# Shaping a nanobody against a RelE/ParE family toxin

The starting design is a nanobody (VHH) that rests all three CDR loops and part of its framework against a type II toxin-antitoxin system RelE/ParE family toxin from Selenomonadaceae. All structures and binding effects described here are computed, not measured in a laboratory.

Target sequence: MNYSVKLADTAKQDLREIAIRIAQKAKDIEVAKKFVLELREECKELASLPDRGAFPKDRILRSSGYRYIVYKEYIIFYLIDNERHIVNIMSIFNAKKDYFRVMRKYI

Starting nanobody: EVQLVESGGGLVQAGGSLRLFCAASGFTLSDYPMAWLRQAPGKRREWVALINTESDTEYADSVKDRFTISRDNAKNTVSLQMNSLKPEDTAIYFCARIDSGFRVLWGQGTQVTVSS

Co-folded model of the target and the binder:
């Protein structure tokens, strides 16, 4: 049975910011819309195989239950709710452009 | 507006107990992993306790068996029960929403001072 895939408010905000950056760089909002749809389709593939993502090496993220998948230069972090059969997409970011922010410790 | 506000800190004698509270507004606290961190004078901020969205918990070795993290979904709060307090537990304590991205949400902190 498939899990339902939902975007948390944090991931929705991430997608909005990604769309803005792509639209500005391409000077074309349709390029941004197309790429956001690609990201959403990658997230939907977790519905049938929620466990396919990798565990992060960061101890706090791993202990929090986070997993991730990669699409092009983007990392998609998610949590699994096995009781409700939900995959919650929690954050999406460009690993190349957001590298220094990602390397910052939570403490 | 998304916000975390810590409370419950204060001065306590060694061996005593305190309960810290963290109130979340602007989001549903139970949808996110939550943690308590602390920062002692002159030291780096360190994690203390974590509760994930399935209510599994994990503790730093230095506080294990003395501290308990819990969540009250109805009040949208997370709390930290601190027992058998030691002077080395003296720190500013912060509640944090654990974000896998570049954004970390935490409050201003609450001071805990343990006197010998």
């Amino acid at each position: 049975m498939n899990y339902s895939v939902k975007l948390a408010d944090t991931a929705k905000q991430d997608l909005r910011e990604i769309a803005i950056r792509i639209a500005q760089k391409a000077k074309d909002i349709e390029v941004a819309k197309k790429f956001v749809l690609e990201l959403r389709e990658e997230c939907k593939e977790l519905a049938s195989l929620p466990d396919r993502g990798a565990f992060p090496k960061d101890r706090i993220l791993r202990s929090s239950g986070y997993r991730y998948i990669v699409y092009k230069e983007y990392i998609i972090f998610y949590l699994i709710d096995n009781e409700r059969h939900i995959v919650n997409i929690m954050s999406i970011f460009n690993a190349k452009k957001d590298y220094f922010r990602v390397m910052r410790k939570y403490i | 507006e998304v916000q975390l506000v810590e409370s419950g800190g204060g001065l306590v004698q060694a061996g005593g107990s305190l309960r810290l509270f963290c109130a979340a507004s602007g989001f549903t606290l139970s949808d996110y992993p939550m943690a308590w961190l602390r920062q002692a004078p002159g030291k780096r901020r360190e994690w203390v306790a974590l509760i994930n969205t399935e209510s599994d918990t994990e503790y730093a070795d230095s506080v294990k068996d003395r501290f308990t993290i819990s969540r009250d979904n109805a009040k949208n709060t997370v709390s930290l029960q601190m027992n058998s307090l030691k002077p080395e537990d003296t720190a500013i304590y912060f509640c944090a929403r654990i974000d896998s991205g570049f954004r970390v949400l935490w409050g201003q902190g609450t001071q805990v001072t343990v006197s010998s």

Residues are numbered sequentially along each chain, not by an antibody scheme. CDR1 lies against the target's T10, S64, Y66, L79 and M90. CDR2 and framework residue W47 cover the target's helix around R59 to S64, while CDR3 reaches from Y66 across the strands to D14 and Y106. Each trial edits the best design so far, called the working design.

## CDR2 and the neighboring loops

The first trial changes L to W at position 50, which packs against the target's S63 and S64, and D to N at position 99, whose backbone hydrogen-bonds to the target's Y106. What the pair produces is much weaker predicted binding, with no reliable placement on the target. Tryptophan may crowd the helix, but the two edits cannot be separated.

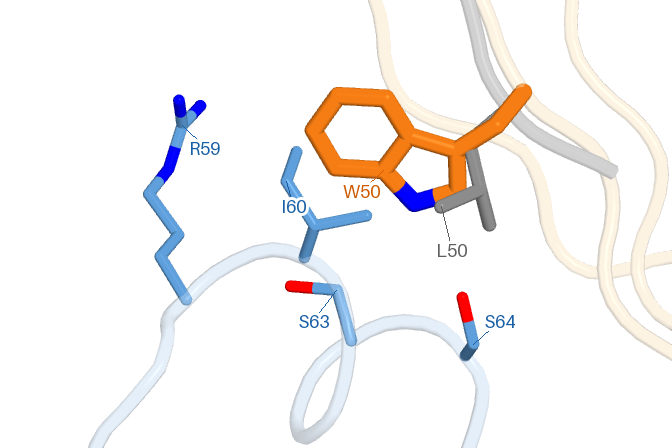
L to W at position 50 near the target's S63 and S64, with the old side chain gray, the new one orange and target residues blue. Throughout, dashed lines are the polar contacts of just the one model drawn; some don't hold up in repeat predictions, and the text doesn't count them.

Next comes Y to W at position 59 in CDR2, where the binder's tyrosine has no consistent target contact. Set against the working design, the variant is predicted to bind far less well, and its position becomes uncertain. The contacts do not explain this.

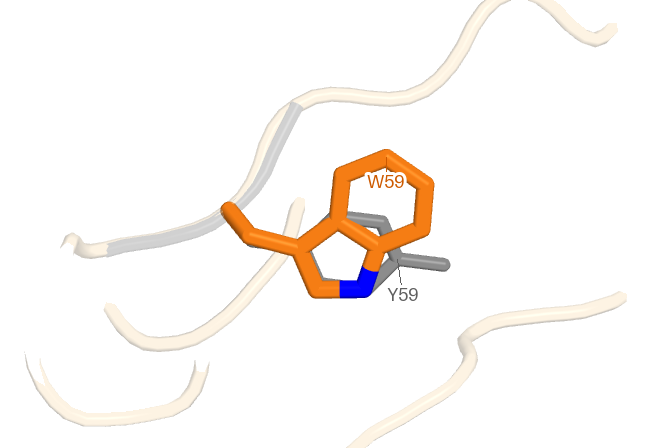
Y to W at position 59, overlaid on the earlier pose, with no target residue close enough to draw.

The third trial combines P to S at position 33 with S to R at position 100. The proline sits against the target's S64, Y66 and L79; the serine touches the target's Y66 and F77 and hydrogen-bonds to S91. Carrying both edits, the binder forms a much weaker modelled interaction, without a dependable pose. Lost proline packing or an oversized arginine could each be responsible.

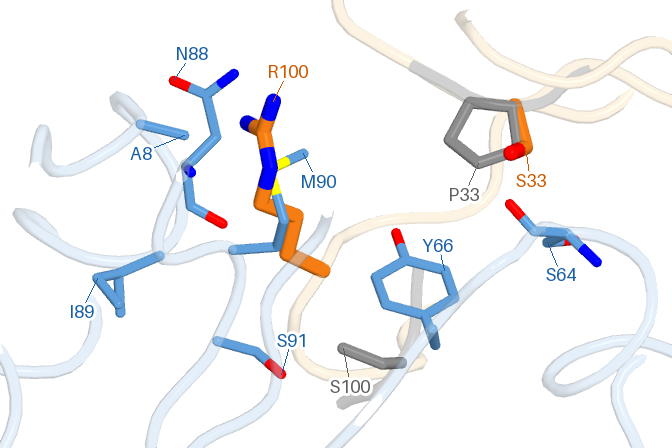
P to S at position 33 and S to R at position 100, overlaid on the earlier pose near the target's S64, Y66 and S91.

## CDR3 and its surroundings

The edit R to K at position 103 replaces a residue that forms a salt bridge with the target's D14 and a hydrogen bond to the backbone of T10. It seems to diminish predicted affinity, and no clear pose emerges. Lysine keeps the charge but probably cannot reproduce the hydrogen bonding of arginine's broad guanidinium group.

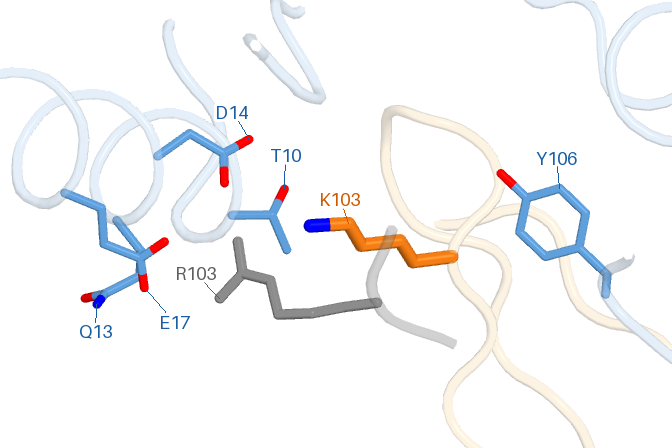
R to K at position 103, overlaid on the earlier pose near the target's T10 and D14.

Another trial makes I to T at position 98, which packs against the target's I60 and bonds through its backbone to Y66. Should this edit be adopted, the target is expected to be held far more weakly. The binder has no settled placement, perhaps because a shorter, polar side chain covers the target's I60 poorly.

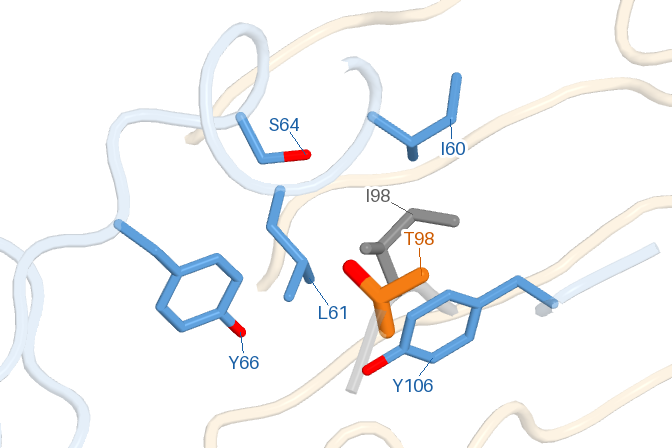
I to T at position 98, overlaid on the earlier pose near the target's I60 and Y66.

Now N to K at position 52, against the target's S64, is paired with F to W at position 102, against the target's R101. Together they produce tighter predicted binding. The lysine keeps the S64 contact and adds a hydrogen bond to the target's S63 backbone, while the tryptophan only grazes the target's V102 and K105. Lysine's reach may help, although neither edit is isolated. Both enter the working design.

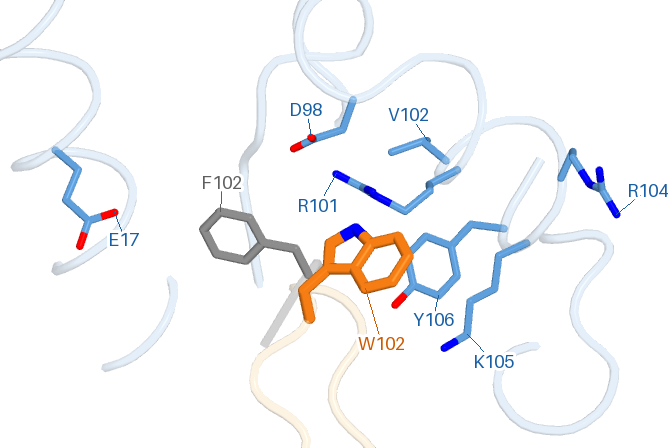
F to W at position 102 near the target's R101, V102 and K105.

The following edit is S to G at position 100. Here the serine touches the target's L61, Y66 and F77 and hydrogen-bonds to S91. Compared with the working design, the variant's computed binding is far superior. The glycine backbone bonds to the target's Y66, and the binder's D99 backbone now bonds to S91. The binder's W102 gains the target's Y99 and M103, though its R103 loses contact with T10. Removing the side chain probably lets the loop settle closer, and G100 is carried forward.

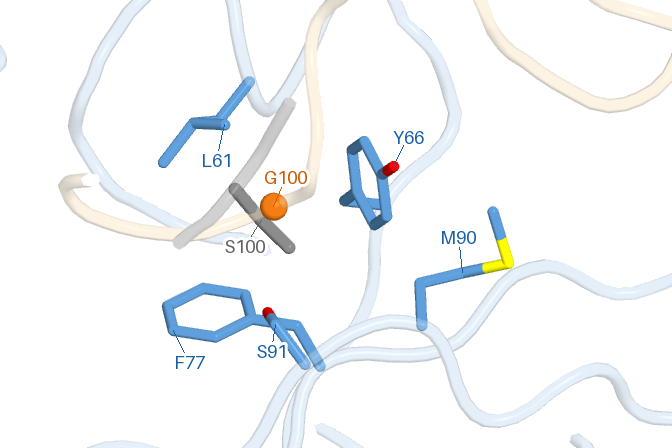
S to G at position 100 near the target's Y66, F77 and S91.

The next trial joins I to V at position 98, which touches the target's I60 and bonds to Y66, with D to G at position 99, whose backbone bonds to the target's S91. With these edits, the modelled interaction is weaker than the working design's. Valine retains the Y66 bond but loses I60, and glycine loses S91, merely brushing Y66. The binder's W102 also leaves the target's M103. Either reduced packing or a looser loop could account for the decline.

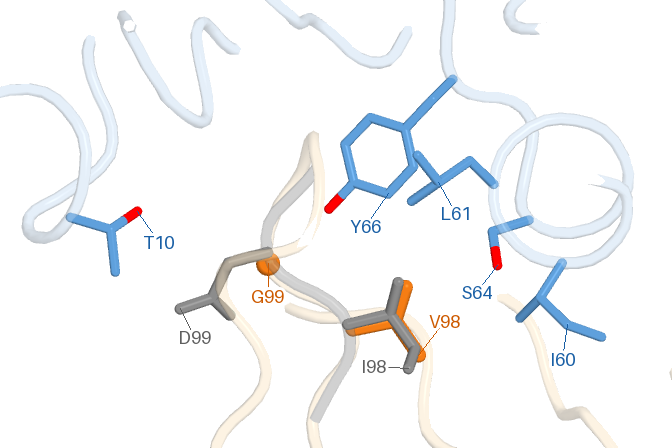
I to V at position 98 and D to G at position 99 near the target's I60 and Y66.

The edit P to R at position 33, against the target's S64, Y66 and L79, comes with V to I at position 104, which now lacks a lasting target contact. The pair seems to diminish predicted affinity sharply, leaving the pose unresolved. A long, charged residue at the proline's site is the likelier cause, though it is not tested alone.

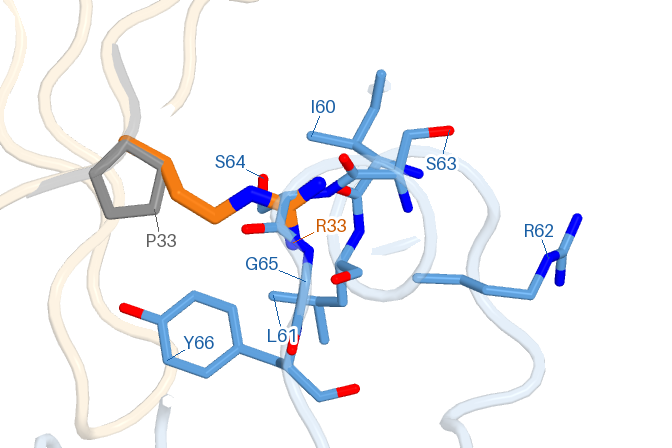
P to R at position 33, overlaid on the earlier pose near the target's S64 and Y66.

Then R to S at position 103 replaces the residue that pairs with the target's D14 and lies against F93. With serine there, the target is expected to be held much more weakly. The new residue only skims the target's Y106, and the binder's W102 loses the target's Y99. Taken with the lysine result, this suggests that arginine's shape matters along with its charge.

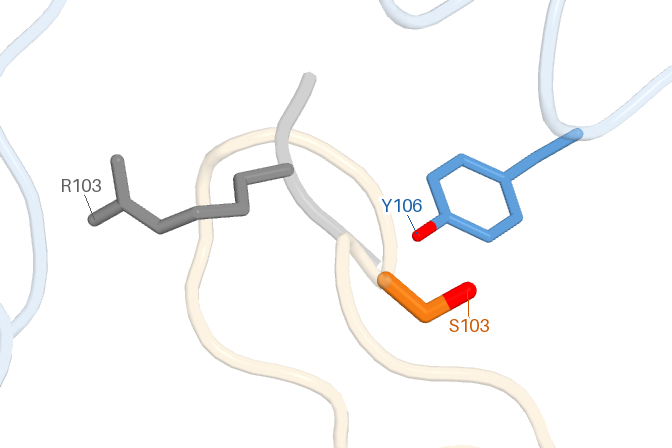
R to S at position 103 near the target's Y106, with the old binder overlaid on the new pose.

## The surface around the target's S63 and S64

This trial makes P to S at position 33, on the target's S64, Y66 and L79, and E to D at position 58, which touches and hydrogen-bonds to the target's S63. The result is much weaker predicted binding and no trustworthy pose. Aspartate has less reach, but the proline replacement, shared with the third trial, could be enough by itself.

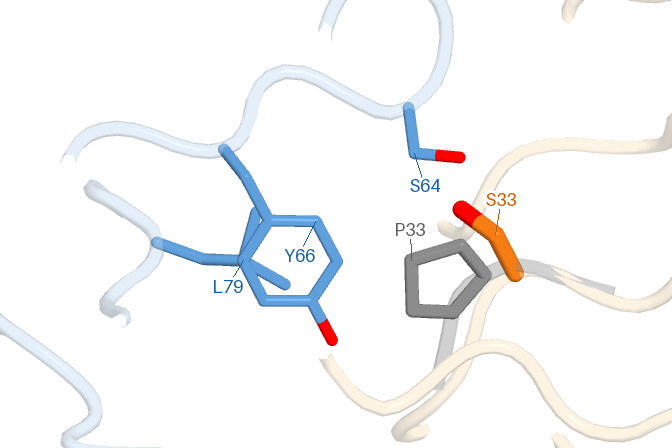
P to S at position 33 near the target's S64, Y66 and L79.

Next is K to L at position 52, which rests on the target's S64. Against the working design, this variant's computed binding is far inferior. Leucine still touches S64, but the binder's L50 loses that contact and its W102 loses the target's Y99 and M103. The binder's E54 also comes close to the target's D81. Lysine's positive charge may have eased the repulsion between these acids.

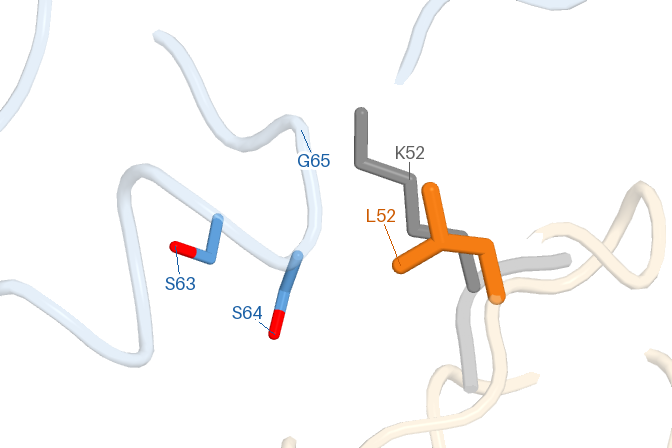
K to L at position 52 near the target's S63, S64 and G65.

The edit P to T at position 33 alters only the residue lying on the target's S64, Y66 and L79. Carrying it, the binder forms a far weaker predicted interaction and finds no convincing placement. This isolates the proline, whose compact ring probably both fits the patch and stiffens CDR1.

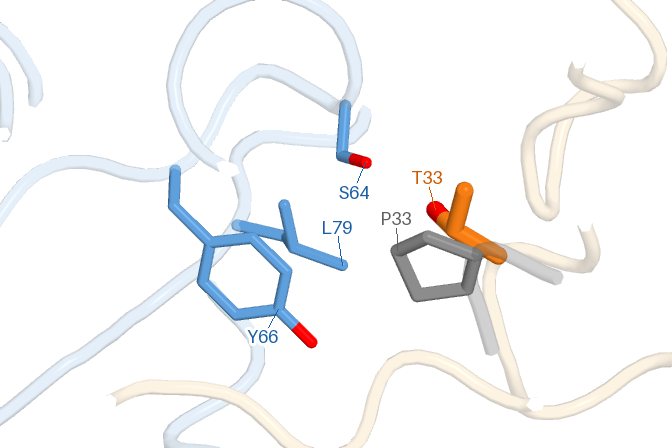
P to T at position 33 near the target's S64, Y66 and L79.

The edit L to G at position 50 removes a side chain that touches the target's S63 and S64. It seems to enhance predicted affinity. Glycine makes no consistent contact, but the binder's W47 reaches the target's S63, its K52 reaches G65, and its Y59 backbone bonds to the target's R59. The binder's E58 loses its hydrogen bond to S63, and its W102 leaves the target's Y99 and M103. The vacated space probably lets the helix approach, consistent with possible crowding by tryptophan earlier. G50 joins the working design.

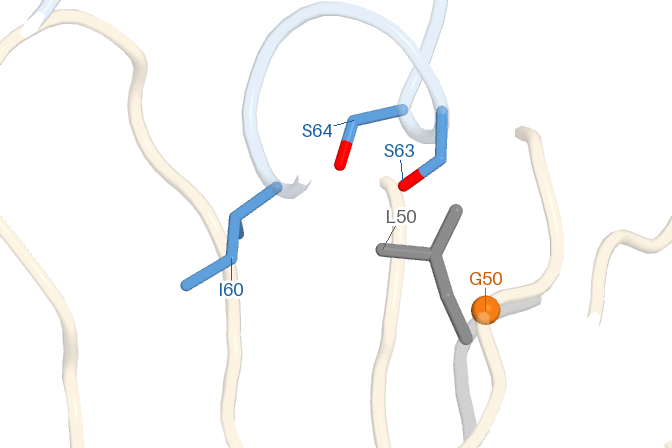
L to G at position 50 near the target's I60, S63 and S64.

## The target's strands and Y66

The edit G to N at position 100 puts a side chain on the residue whose backbone bonds to the target's Y66. Should it be adopted, the target is predicted to be held far more weakly. Asparagine touches the target's F77 and hydrogen-bonds to S91, and the binder's E58 regains its bond to S63. However, the backbone bonds from binder positions 59, 99 and 100 disappear. A side chain here apparently props the loop away.

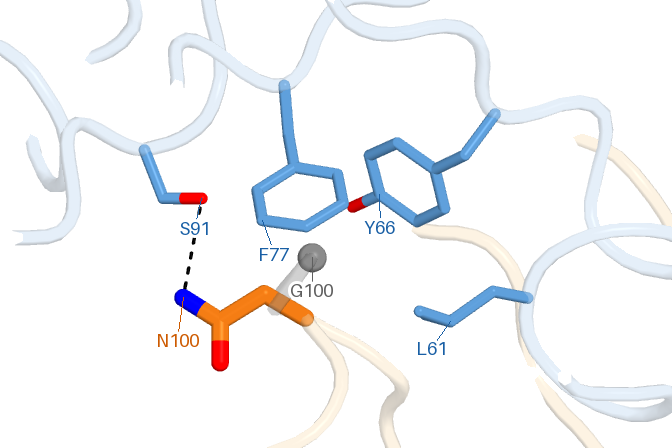
G to N at position 100 near the target's Y66, F77 and S91.

Another trial makes Y to L at position 32, which packs against the target's T10 and M90. What it produces is much weaker modelled binding, with an uncertain pose. Leucine is hydrophobic but probably cannot replace the ring's broad, flat surface.

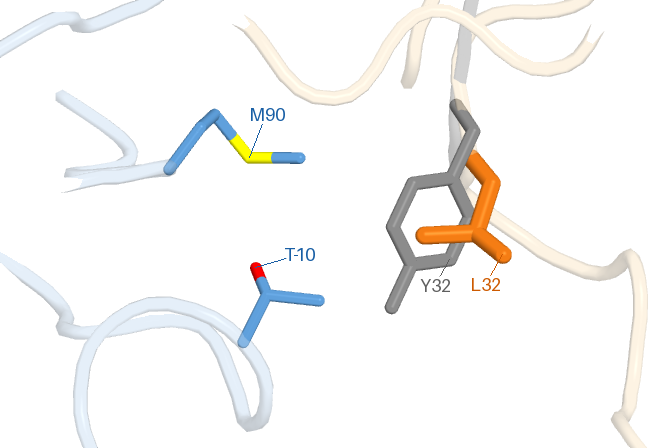
Y to L at position 32 near the target's T10 and M90.

Beside it, P to D at position 33 again changes the contact with the target's S64, Y66 and L79. Compared with the working design, predicted binding is far poorer, and no reliable pose remains. A charged carboxylate probably suits this partly hydrophobic patch badly, and the proline's rigidity is lost too.

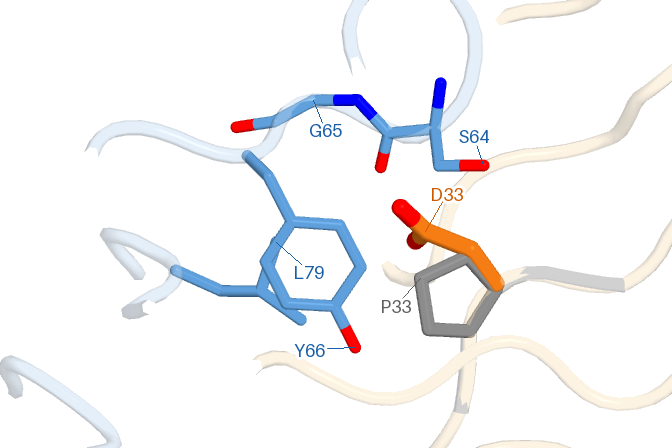
P to D at position 33, overlaid on the earlier pose near the target's S64, Y66 and L79.

## What the target favors

The best design carries G50, K52, G100 and W102. Its interface is confidently modelled, and it is predicted to bind far better than the starting design.

Final nanobody: EVQLVESGGGLVQAGGSLRLFCAASGFTLSDYPMAWLRQAPGKRREWVAGIKTESDTEYADSVKDRFTISRDNAKNTVSLQMNSLKPEDTAIYFCARIDGGWRVLWGQGTQVTVSS

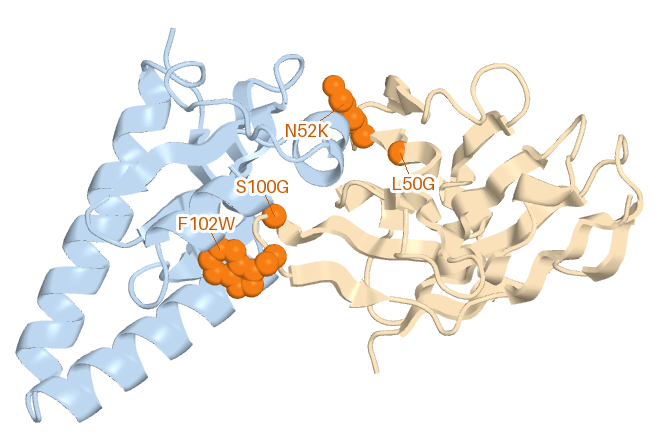
The whole final complex, with the target pale blue, the binder pale orange and side chains that differ from the start as orange spheres.

The predictions favor keeping the binder's aromatic Y32 against the target's T10 and M90, and its rigid P33 against S64, Y66 and L79. They favor a full-sized hydrophobic residue at binder position 98, beside the target's I60, and arginine at 103, paired with the target's D14. The binder's long, positive K52 suits the target's S63 to G65. Its W102 ends up against the target's F93, V102 and Y106, although its own contribution is never isolated.

Glycine is favored at binder positions 50 and 100, apparently because it lets backbone hydrogen bonds form to the target's R59, Y66 and S91. The predictions argue against bulk at those two positions, polar or charged replacements for the proline, leucine at 32 or 52, tryptophan at 59, and even the conservative lysine at 103.